Reshaping a minibinder against an EthD domain-containing protein

The starting design was an 85-residue helical minibinder, set against a largely helical patch of an EthD domain-containing protein from Dothideomycetes fungi. Every structure here, and every rise, fall or tie in binding, was computed rather than measured.

Target sequence: MSAKPYLKISLFIKKLPQISAEQFRAHWKGQHVDIAKANKTFMKNVRKYNQVHILPELKELARAFGQPTIDADGVAEVWVDNLDAWKEIASDEEFITKILPDEKLFLQHPIAIMLSQDHLVISEKD

Starting binder sequence: SSEEARELLRQAEEAAENLDPKEAMRKLREMREKGFLSEEEYEKAKRALALLFTIMIRAGIDPEKTEDGREAQKILDEMKEKLSQ

Here is the predicted structure of the unmutated complex.
């Protein structure tokens, strides 16, 4: 019996122009993660959280392919049961008093969002 | 509804206009502590206010342009009407 797949929230983020790529990555992996994991509403509703780091050297390599590339420094990927679970996070007092202010230290706003559903075709081999 | 409730409401609205969520939430909590809002009314208003800040900051748009923002604003308008009686 298959379970209903999670709703995937993808947030396409750009670093502030005044900070380095290294500062962006360190803050995002470190302090920002600590703040998110300290938020009870976030932890209650999030089933999986992954960070896609679009490293400057990888951006350069991607340009060599000649295809259009995404203009972002990272993608925050968050899986929740449904849109109501995401709205519960967005309606949390500590989200706006702790998480959002930390975003202003290293991210540009507004943040582009994509709603999607994963369909796994090939699982990890081995 | 007393002059005190209306003054706290004005202060909360000023904090929201300045995009100051900590101050806005503090004023809302003070209304609860002074008995101007029930615990249920306070929790409902708190969630609505948080959602409005999220829309304004994360999306960078007027909340009235979204269904969720209009719904949250309706909740806060009902609270304001009660406090003005």
């Amino acid at each position: 019996m298959s379970a209903k797949p999670y709703l995937k929230i993808s947030l396409f983020i750009k670093k502030l122009p005044q900070i380095s790529a290294e500062q962006f990555r360190a803050h995002w992996k470190g302090q920002h993660v600590d703040i998110a994991k300290a938020n009870k509403t976030f932890m209650k509703n999030v089933r999986k959280y992954n960070q896609v780091h679009i490293l400057p050297e990888l951006k350069e390599l991607a340009r060599a392919f000649g295809q259009p590339t995404i203009d972002a420094d990272g993608v925050a990927e968050v899986w929740v049961d449904n849109l109501d679970a995401w709205k519960e996070i967005a309606s949390d007092e500590e989200f706006i008093t702790k998480i959002l202010p930390d975003e202003k230290l290293f991210l540009q706003h507004p943040i582009a969002i994509m709603l999607s559903q994963d369909h796994l075709v090939i699982s990890e081999k081995d | 509804s007393s002059e005190e409730a209306r003054e706290l409401l004005r202060q909360a609205e000023e904090a929201a206009e300045n995009l100051d969520p900590k101050e806005a939430m503090r004023k809302l909590r003070e209304m609860r502590e002074k008995g101007f809002l029930s615990e249920e009314e306070y929790e409902k208003a708190k969630r609505a206010l948080a959602l409005l800040f999220t829309i304004m900051i994360r999306a960078g748009i007027d909340p009235e342009k979204t269904e969720d923002g209009r719904e949250a604003q309706k909740i806060l308008d009902e609270m304001k009407e009660k406090l003005s009686q």

The binder's third helix supplied most of the interface, running from the target's Ala90 and Ser91 across nonpolar Phe95, Ile96 and Leu100 to Ile111. Its second helix rested against the target's Glu93, Ile96 and Thr97. Salt bridges joined binder Arg29, Arg58 and Asp68 to target Glu93, Glu103 and Lys87, respectively. In what follows, residues numbered above 85 belong to the target, and the rest to the binder unless stated. Each trial was made on, and compared with, the best design so far, called the parent.

1. With Ala50→Val/Phe53→Glu, predicted binding went down sharply. Valine kept alanine's contacts with Ser91 and Ile96 and also pressed against Asp92 and Glu93. Phe53 had covered Ile96, whereas glutamate hardly reached it. Crowding at 50 or the loss of nonpolar cover at 53 could have been responsible.

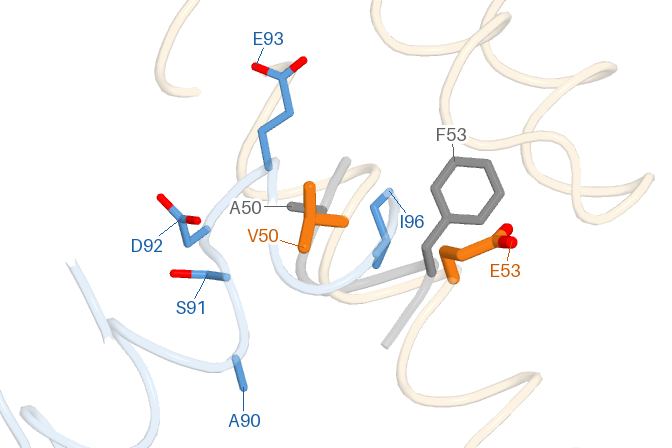
Ala50→Val/Phe53→Glu beside target Ser91, Asp92, Glu93 and Ile96, with old side chains gray, new ones orange and target residues blue. Each close-up shows one of several predicted models, with close polar atoms joined by dashes; some don't hold up in repeat predictions, and the text doesn't count them.

2. Upon Met25→Phe, the complex was predicted to form less readily. Methionine, on the second helix, had lain against Glu93 and Ile96; the ring met Glu93 and Thr97 instead. Ala50 also lost Ile96, and Leu51 lost Ala90 and Ser91, suggesting that in this parent the ring unsettled the third helix.

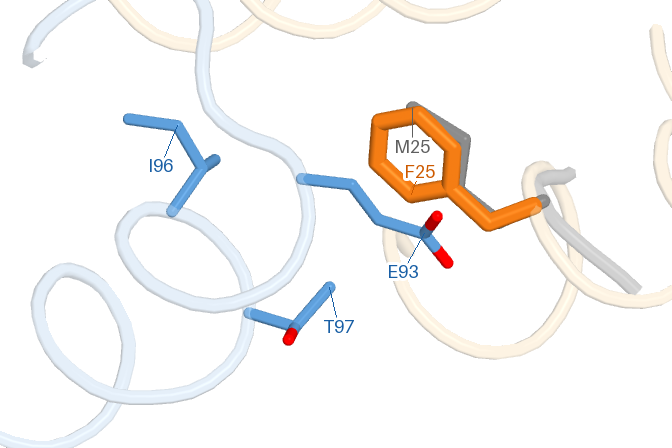
Met25→Phe with target Glu93, Ile96 and Thr97.

3. Carrying Arg47→Lys, the design was expected to bind about as well as the parent, which was retained. Arginine had leaned on Ser91 and lysine only grazed it, while neighboring Lys46 gained a salt bridge to Glu93. Either the Ser91 contact mattered little or the two changes offset each other.

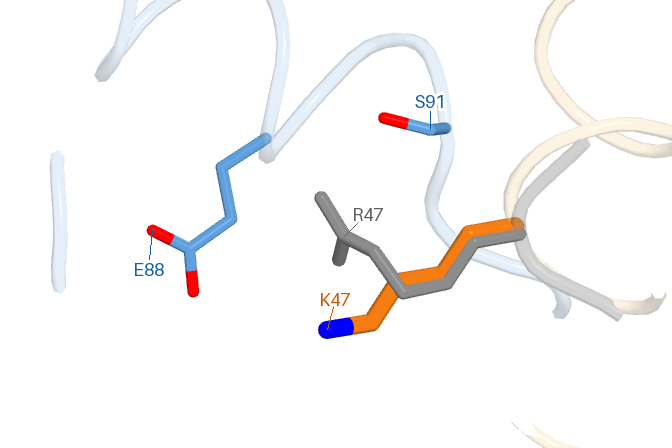
Arg47→Lys with target Glu88 and Ser91.

4. For Thr54→Gly/Arg58→Glu, computed binding fell steeply, and the binder could no longer be placed reliably. Thr54 had touched Phe95 and hydrogen-bonded to the backbone of Ala90. Arg58 had lain along Phe95, Leu100 and Ile111 while pairing with Glu103. Glycine removes a side chain and weakens helices, and glutamate would repel Glu103, so both were plausible causes.

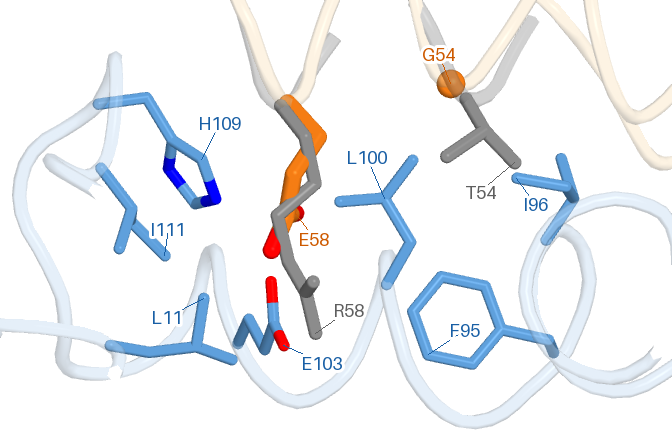
Thr54→Gly/Arg58→Glu with target Phe95, Leu100, Glu103 and Ile111.

5. After Lys46→Glu/Ala50→Ser, the modelled complex formed less readily. Serine kept alanine's contacts with Ser91 and Ile96. Glutamate, like the lysine before it, lay against Glu93, but now brought two negative charges together. Repulsion was the likelier explanation, although this pair did not isolate it.

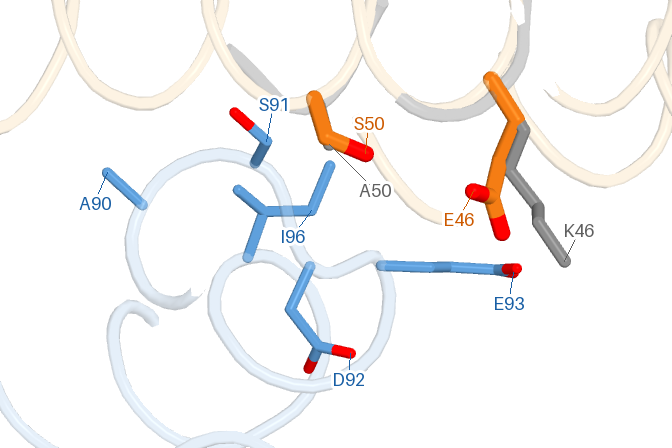
Lys46→Glu/Ala50→Ser with target Ser91, Glu93 and Ile96.

6. Ala50→Thr made a far weaker predicted binder, with no dependable docking. Alanine had fitted against Ser91 and Ile96. Threonine, like the valine tried earlier, branches close to the backbone, which suggested that this spot had little room for bulk.

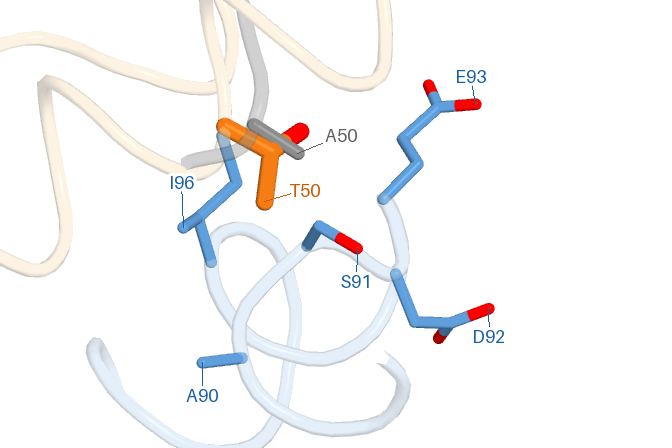
Ala50→Thr with target Ser91, Asp92, Glu93 and Ile96.

7. With Arg47→His/Ala59→Tyr, predicted binding went down. Histidine preserved the contact with Ser91. Ala59 had just brushed Pro110, and tyrosine, for all its size, only skimmed Trp86, Ala90 and Pro110. These contacts did not explain the decline.

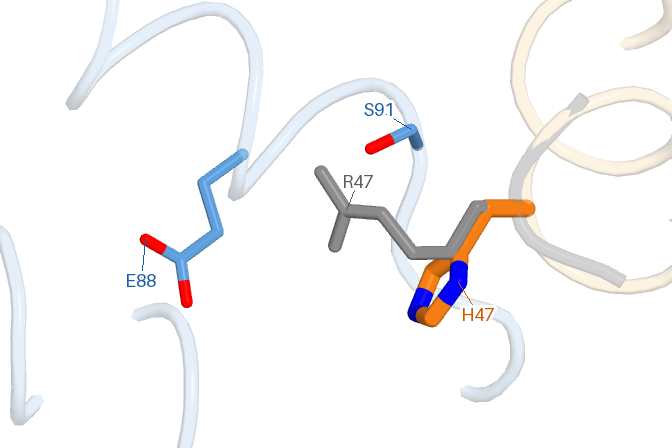
Arg47→His with target Glu88 and Ser91.

8. Upon Ala50→Ser/Ala59→Gly, the complex was predicted to form more readily, and this design became the parent. Serine still met Ser91 and Ile96, glycine remained at the fringe of Pro110, and Lys46 gained a salt bridge to Glu93. A subtle resettling of the third helix may have helped, but neither replacement could be credited alone. Serine was evidently acceptable at 50, which strengthened the case against Glu46 in trial 5.

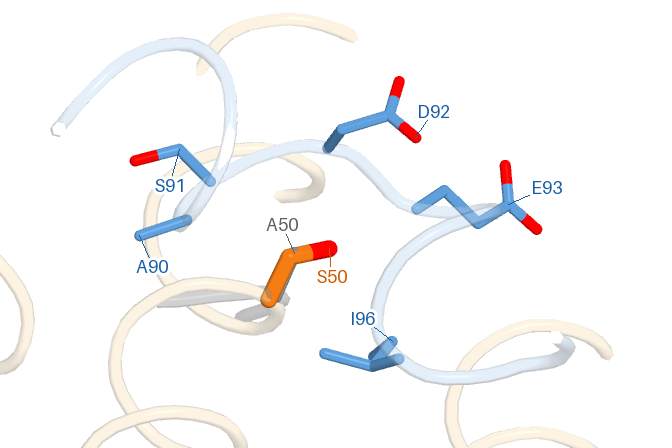
Ala50→Ser with target Ser91, Glu93 and Ile96.

9. Carrying Arg47→Leu/Leu51→Phe, the design was probably a weaker binder than the parent. Both new side chains kept the old partners, Ser91 for position 47, and Ala90 and Ser91 for position 51. However, the Lys46–Glu93 salt bridge disappeared, and His109 touched Arg58 instead of Ile57. The helix may have shifted to accommodate the pair.

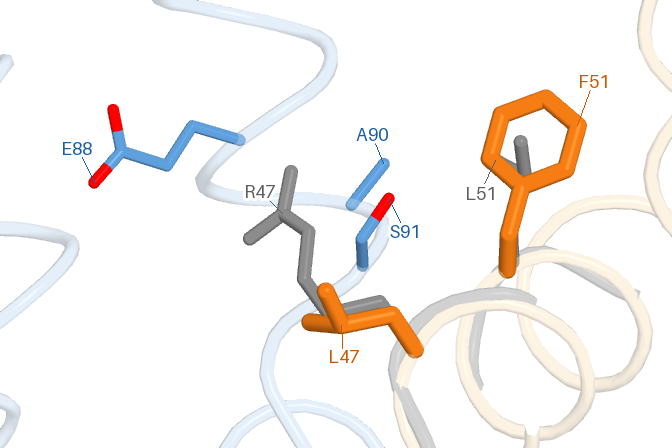
Arg47→Leu/Leu51→Phe with target Glu88, Ala90 and Ser91.

10. For Met25→Lys/Arg47→Ser, computed binding dropped a long way, and no trustworthy arrangement emerged. Methionine had reached Glu93 and Ile96, and arginine Ser91. Lysine might seem a match for Glu93, but holding its charge against nonpolar Ile96 could be costly. The shortening at 47 may also have contributed.

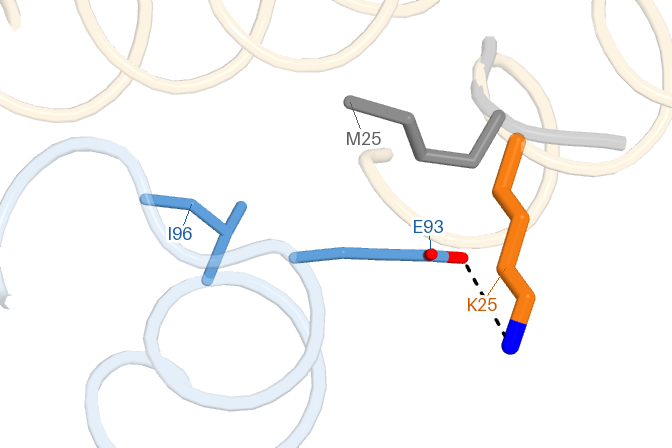
Met25→Lys with target Glu93 and Ile96.

11. After Met25→Arg, the modelled complex formed far less readily, and the binder's position was again uncertain. This time the positive charge at 25 came alone. The inference was that methionine's site beside Ile96 preferred a nonpolar side chain, despite the nearby Glu93.

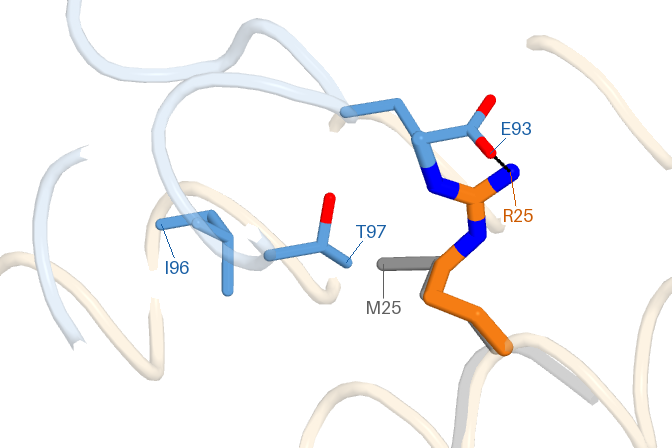
Met25→Arg with target Glu93, Ile96 and Thr97.

12. Ile57→Met gave a weaker predicted binder. Isoleucine, on the third helix, had touched both Leu100 and His109, while methionine kept only Leu100. The compact, branched side chain apparently filled this space better than a flexible one.

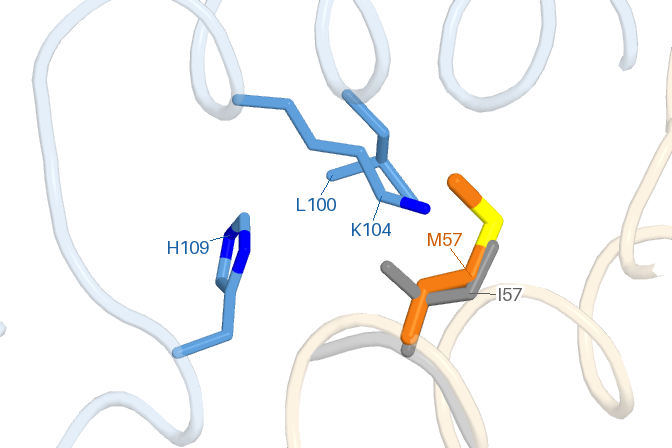
Ile57→Met with target Leu100, Lys104 and His109.

13. With Met25→Leu, predicted binding stayed about level, and the parent kept its methionine. Leucine held the contact with Glu93 but lost Ile96. That particular contact therefore looked dispensable, and the harm from arginine probably reflected its charge or length.

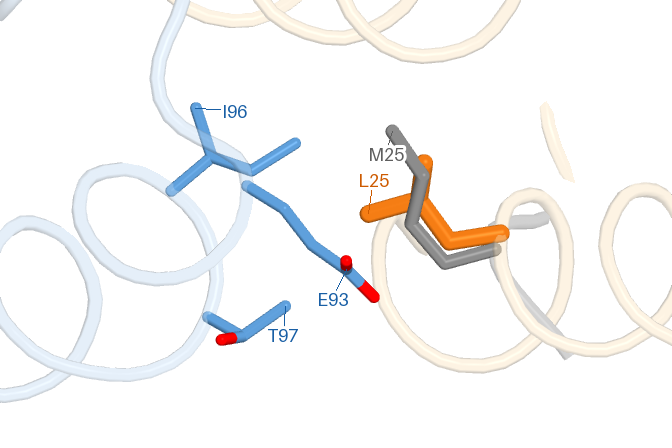
Met25→Leu with target Glu93, Ile96 and Thr97.

14. Upon Thr54→Phe, the complex was predicted to form more readily, giving a new parent. Threonine's hydrogen bond to the Ala90 backbone was lost, but the ring kept Ala90 and Phe95 and added Trp86 and Ile96. Met25 and Ser50 let go of Ile96, and Leu51 of Ser91. Burying an aromatic ring in this nonpolar patch seemed to outweigh those losses.

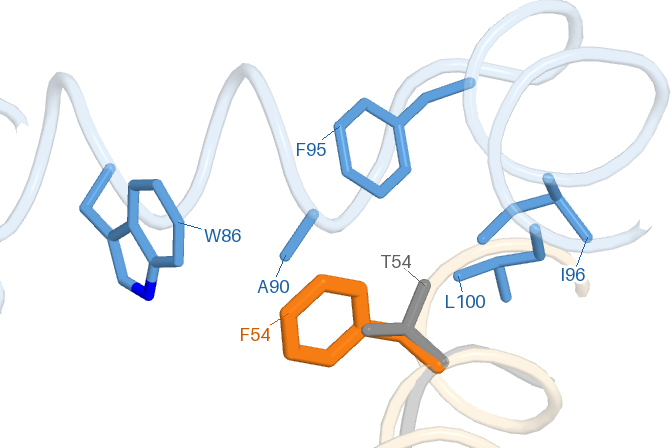
Thr54→Phe with target Trp86, Ala90, Phe95 and Ile96.

15. Carrying Pro21→Ala/Phe54→Thr, the design was expected to bind more weakly than the parent. Alanine touched Ile96 as proline had. Threonine recovered its hydrogen bond, and Ser50 regained Ile96, but the ring's reach to Trp86 and Ile96 was gone. This agreed with the preceding trial, while leaving the effect of Ala21 unresolved.

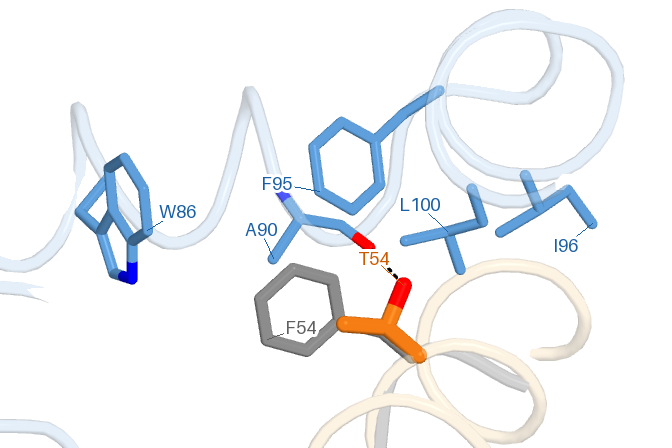
Phe54→Thr with target Trp86, Ala90, Phe95 and Ile96.

16. For Ser50→Lys, computed binding fell heavily, leaving no credible binding geometry. Serine had sat against Ser91. The acidic Asp92 and Glu93 nearby did not rescue lysine, which, like valine and threonine, was probably too large for the site.

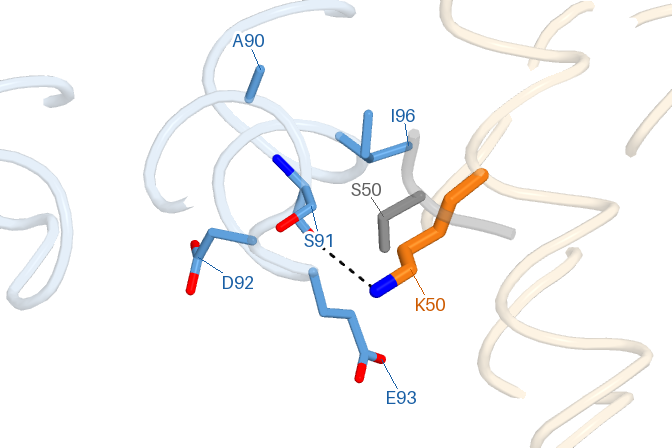
Ser50→Lys with target Ser91, Asp92 and Glu93.

17. After Met25→Phe/Arg26→Lys, the modelled complex formed more readily, and both replacements were carried forward. Methionine had by now touched only Glu93; the ring spanned Glu93, Ile96 and Thr97, and Ser50 gained a hydrogen bond to the Glu93 backbone. Neither residue at 26 made a lasting target contact. Phe25 had lowered predicted binding in trial 2, so its value may have depended on Lys26 or on the intervening changes at 50, 54 and 59.

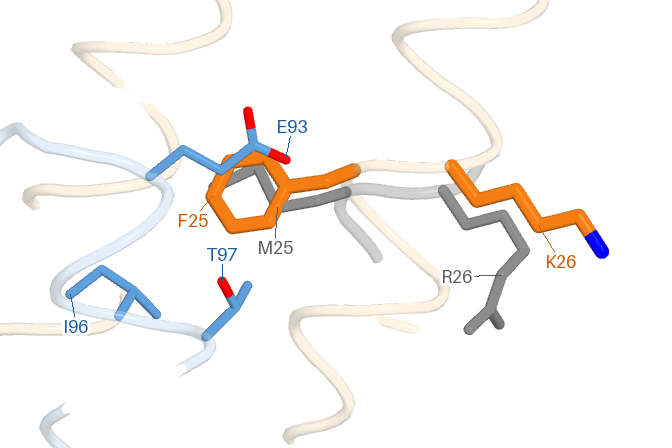
Met25→Phe/Arg26→Lys with target Glu93, Ile96 and Thr97.

18. Arg47→His/Arg58→Ala made a much weaker predicted binder. Histidine still met Ser91. Alanine kept the backbone-to-backbone hydrogen bond with Ile111, but gave up arginine's salt bridge to Glu103 and its packing against Phe95, Leu100 and Ile111. That loss was the likely main cause, although His47 had also appeared in the unfavorable trial 7.

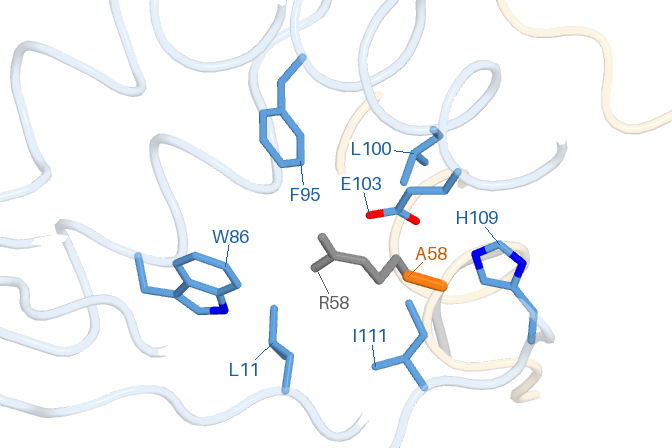
Arg58→Ala with target Phe95, Leu100, Glu103 and Ile111.

19. With Lys22→Glu, predicted binding stayed put, and the parent was unchanged. Both side chains, on the second helix, rested against the uncharged Thr97, so the sign of the charge apparently mattered little there.

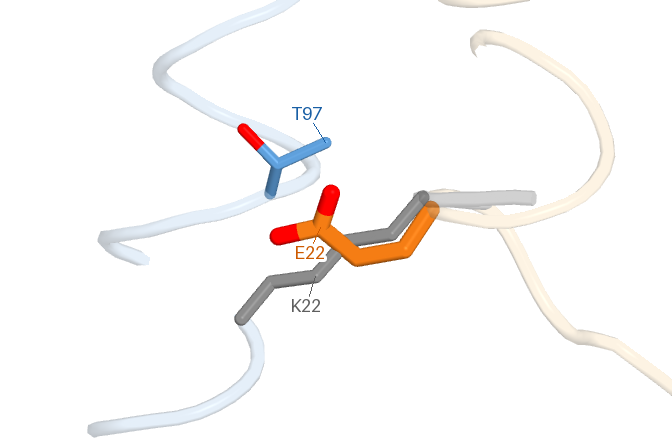
Lys22→Glu with target Thr97.

The best design overall came from trial 17 and carried Met25→Phe/Arg26→Lys/Ala50→Ser/Thr54→Phe/Ala59→Gly. It was predicted to bind far better than the start, with a confidently modelled interface.

Final binder sequence: SSEEARELLRQAEEAAENLDPKEAFKKLREMREKGFLSEEEYEKAKRALSLLFFIMIRGGIDPEKTEDGREAQKILDEMKEKLSQ

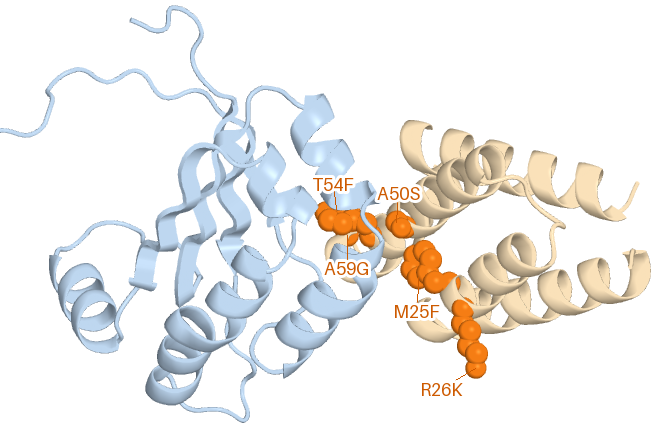
The whole final complex, with the target pale blue, the binder pale orange and side chains that differ from the start as orange spheres.

For this target, the predictions favored nonpolar cover over Ala90, Phe95, Ile96 and Leu100. In the binder, that meant an aromatic ring at 54, isoleucine rather than methionine at 57, and probably keeping Phe53. Position 25 suited a nonpolar side chain, with phenylalanine favored only in the later setting. Arg58 appeared central, offering a long stem for the nonpolar surface and a positive tip for Glu103, though it was never replaced alone. Position 50 needed to be small, alanine or serine. Around this core, the best model kept Arg29 and Lys46 paired with Glu93, and Asp68 with Lys87, while 22 tolerated glutamate and 47 lysine. The predictions argued against branching or bulk at 50, positive charge at 25 and, less directly, acidic side chains facing Glu93, Ile96 or Glu103.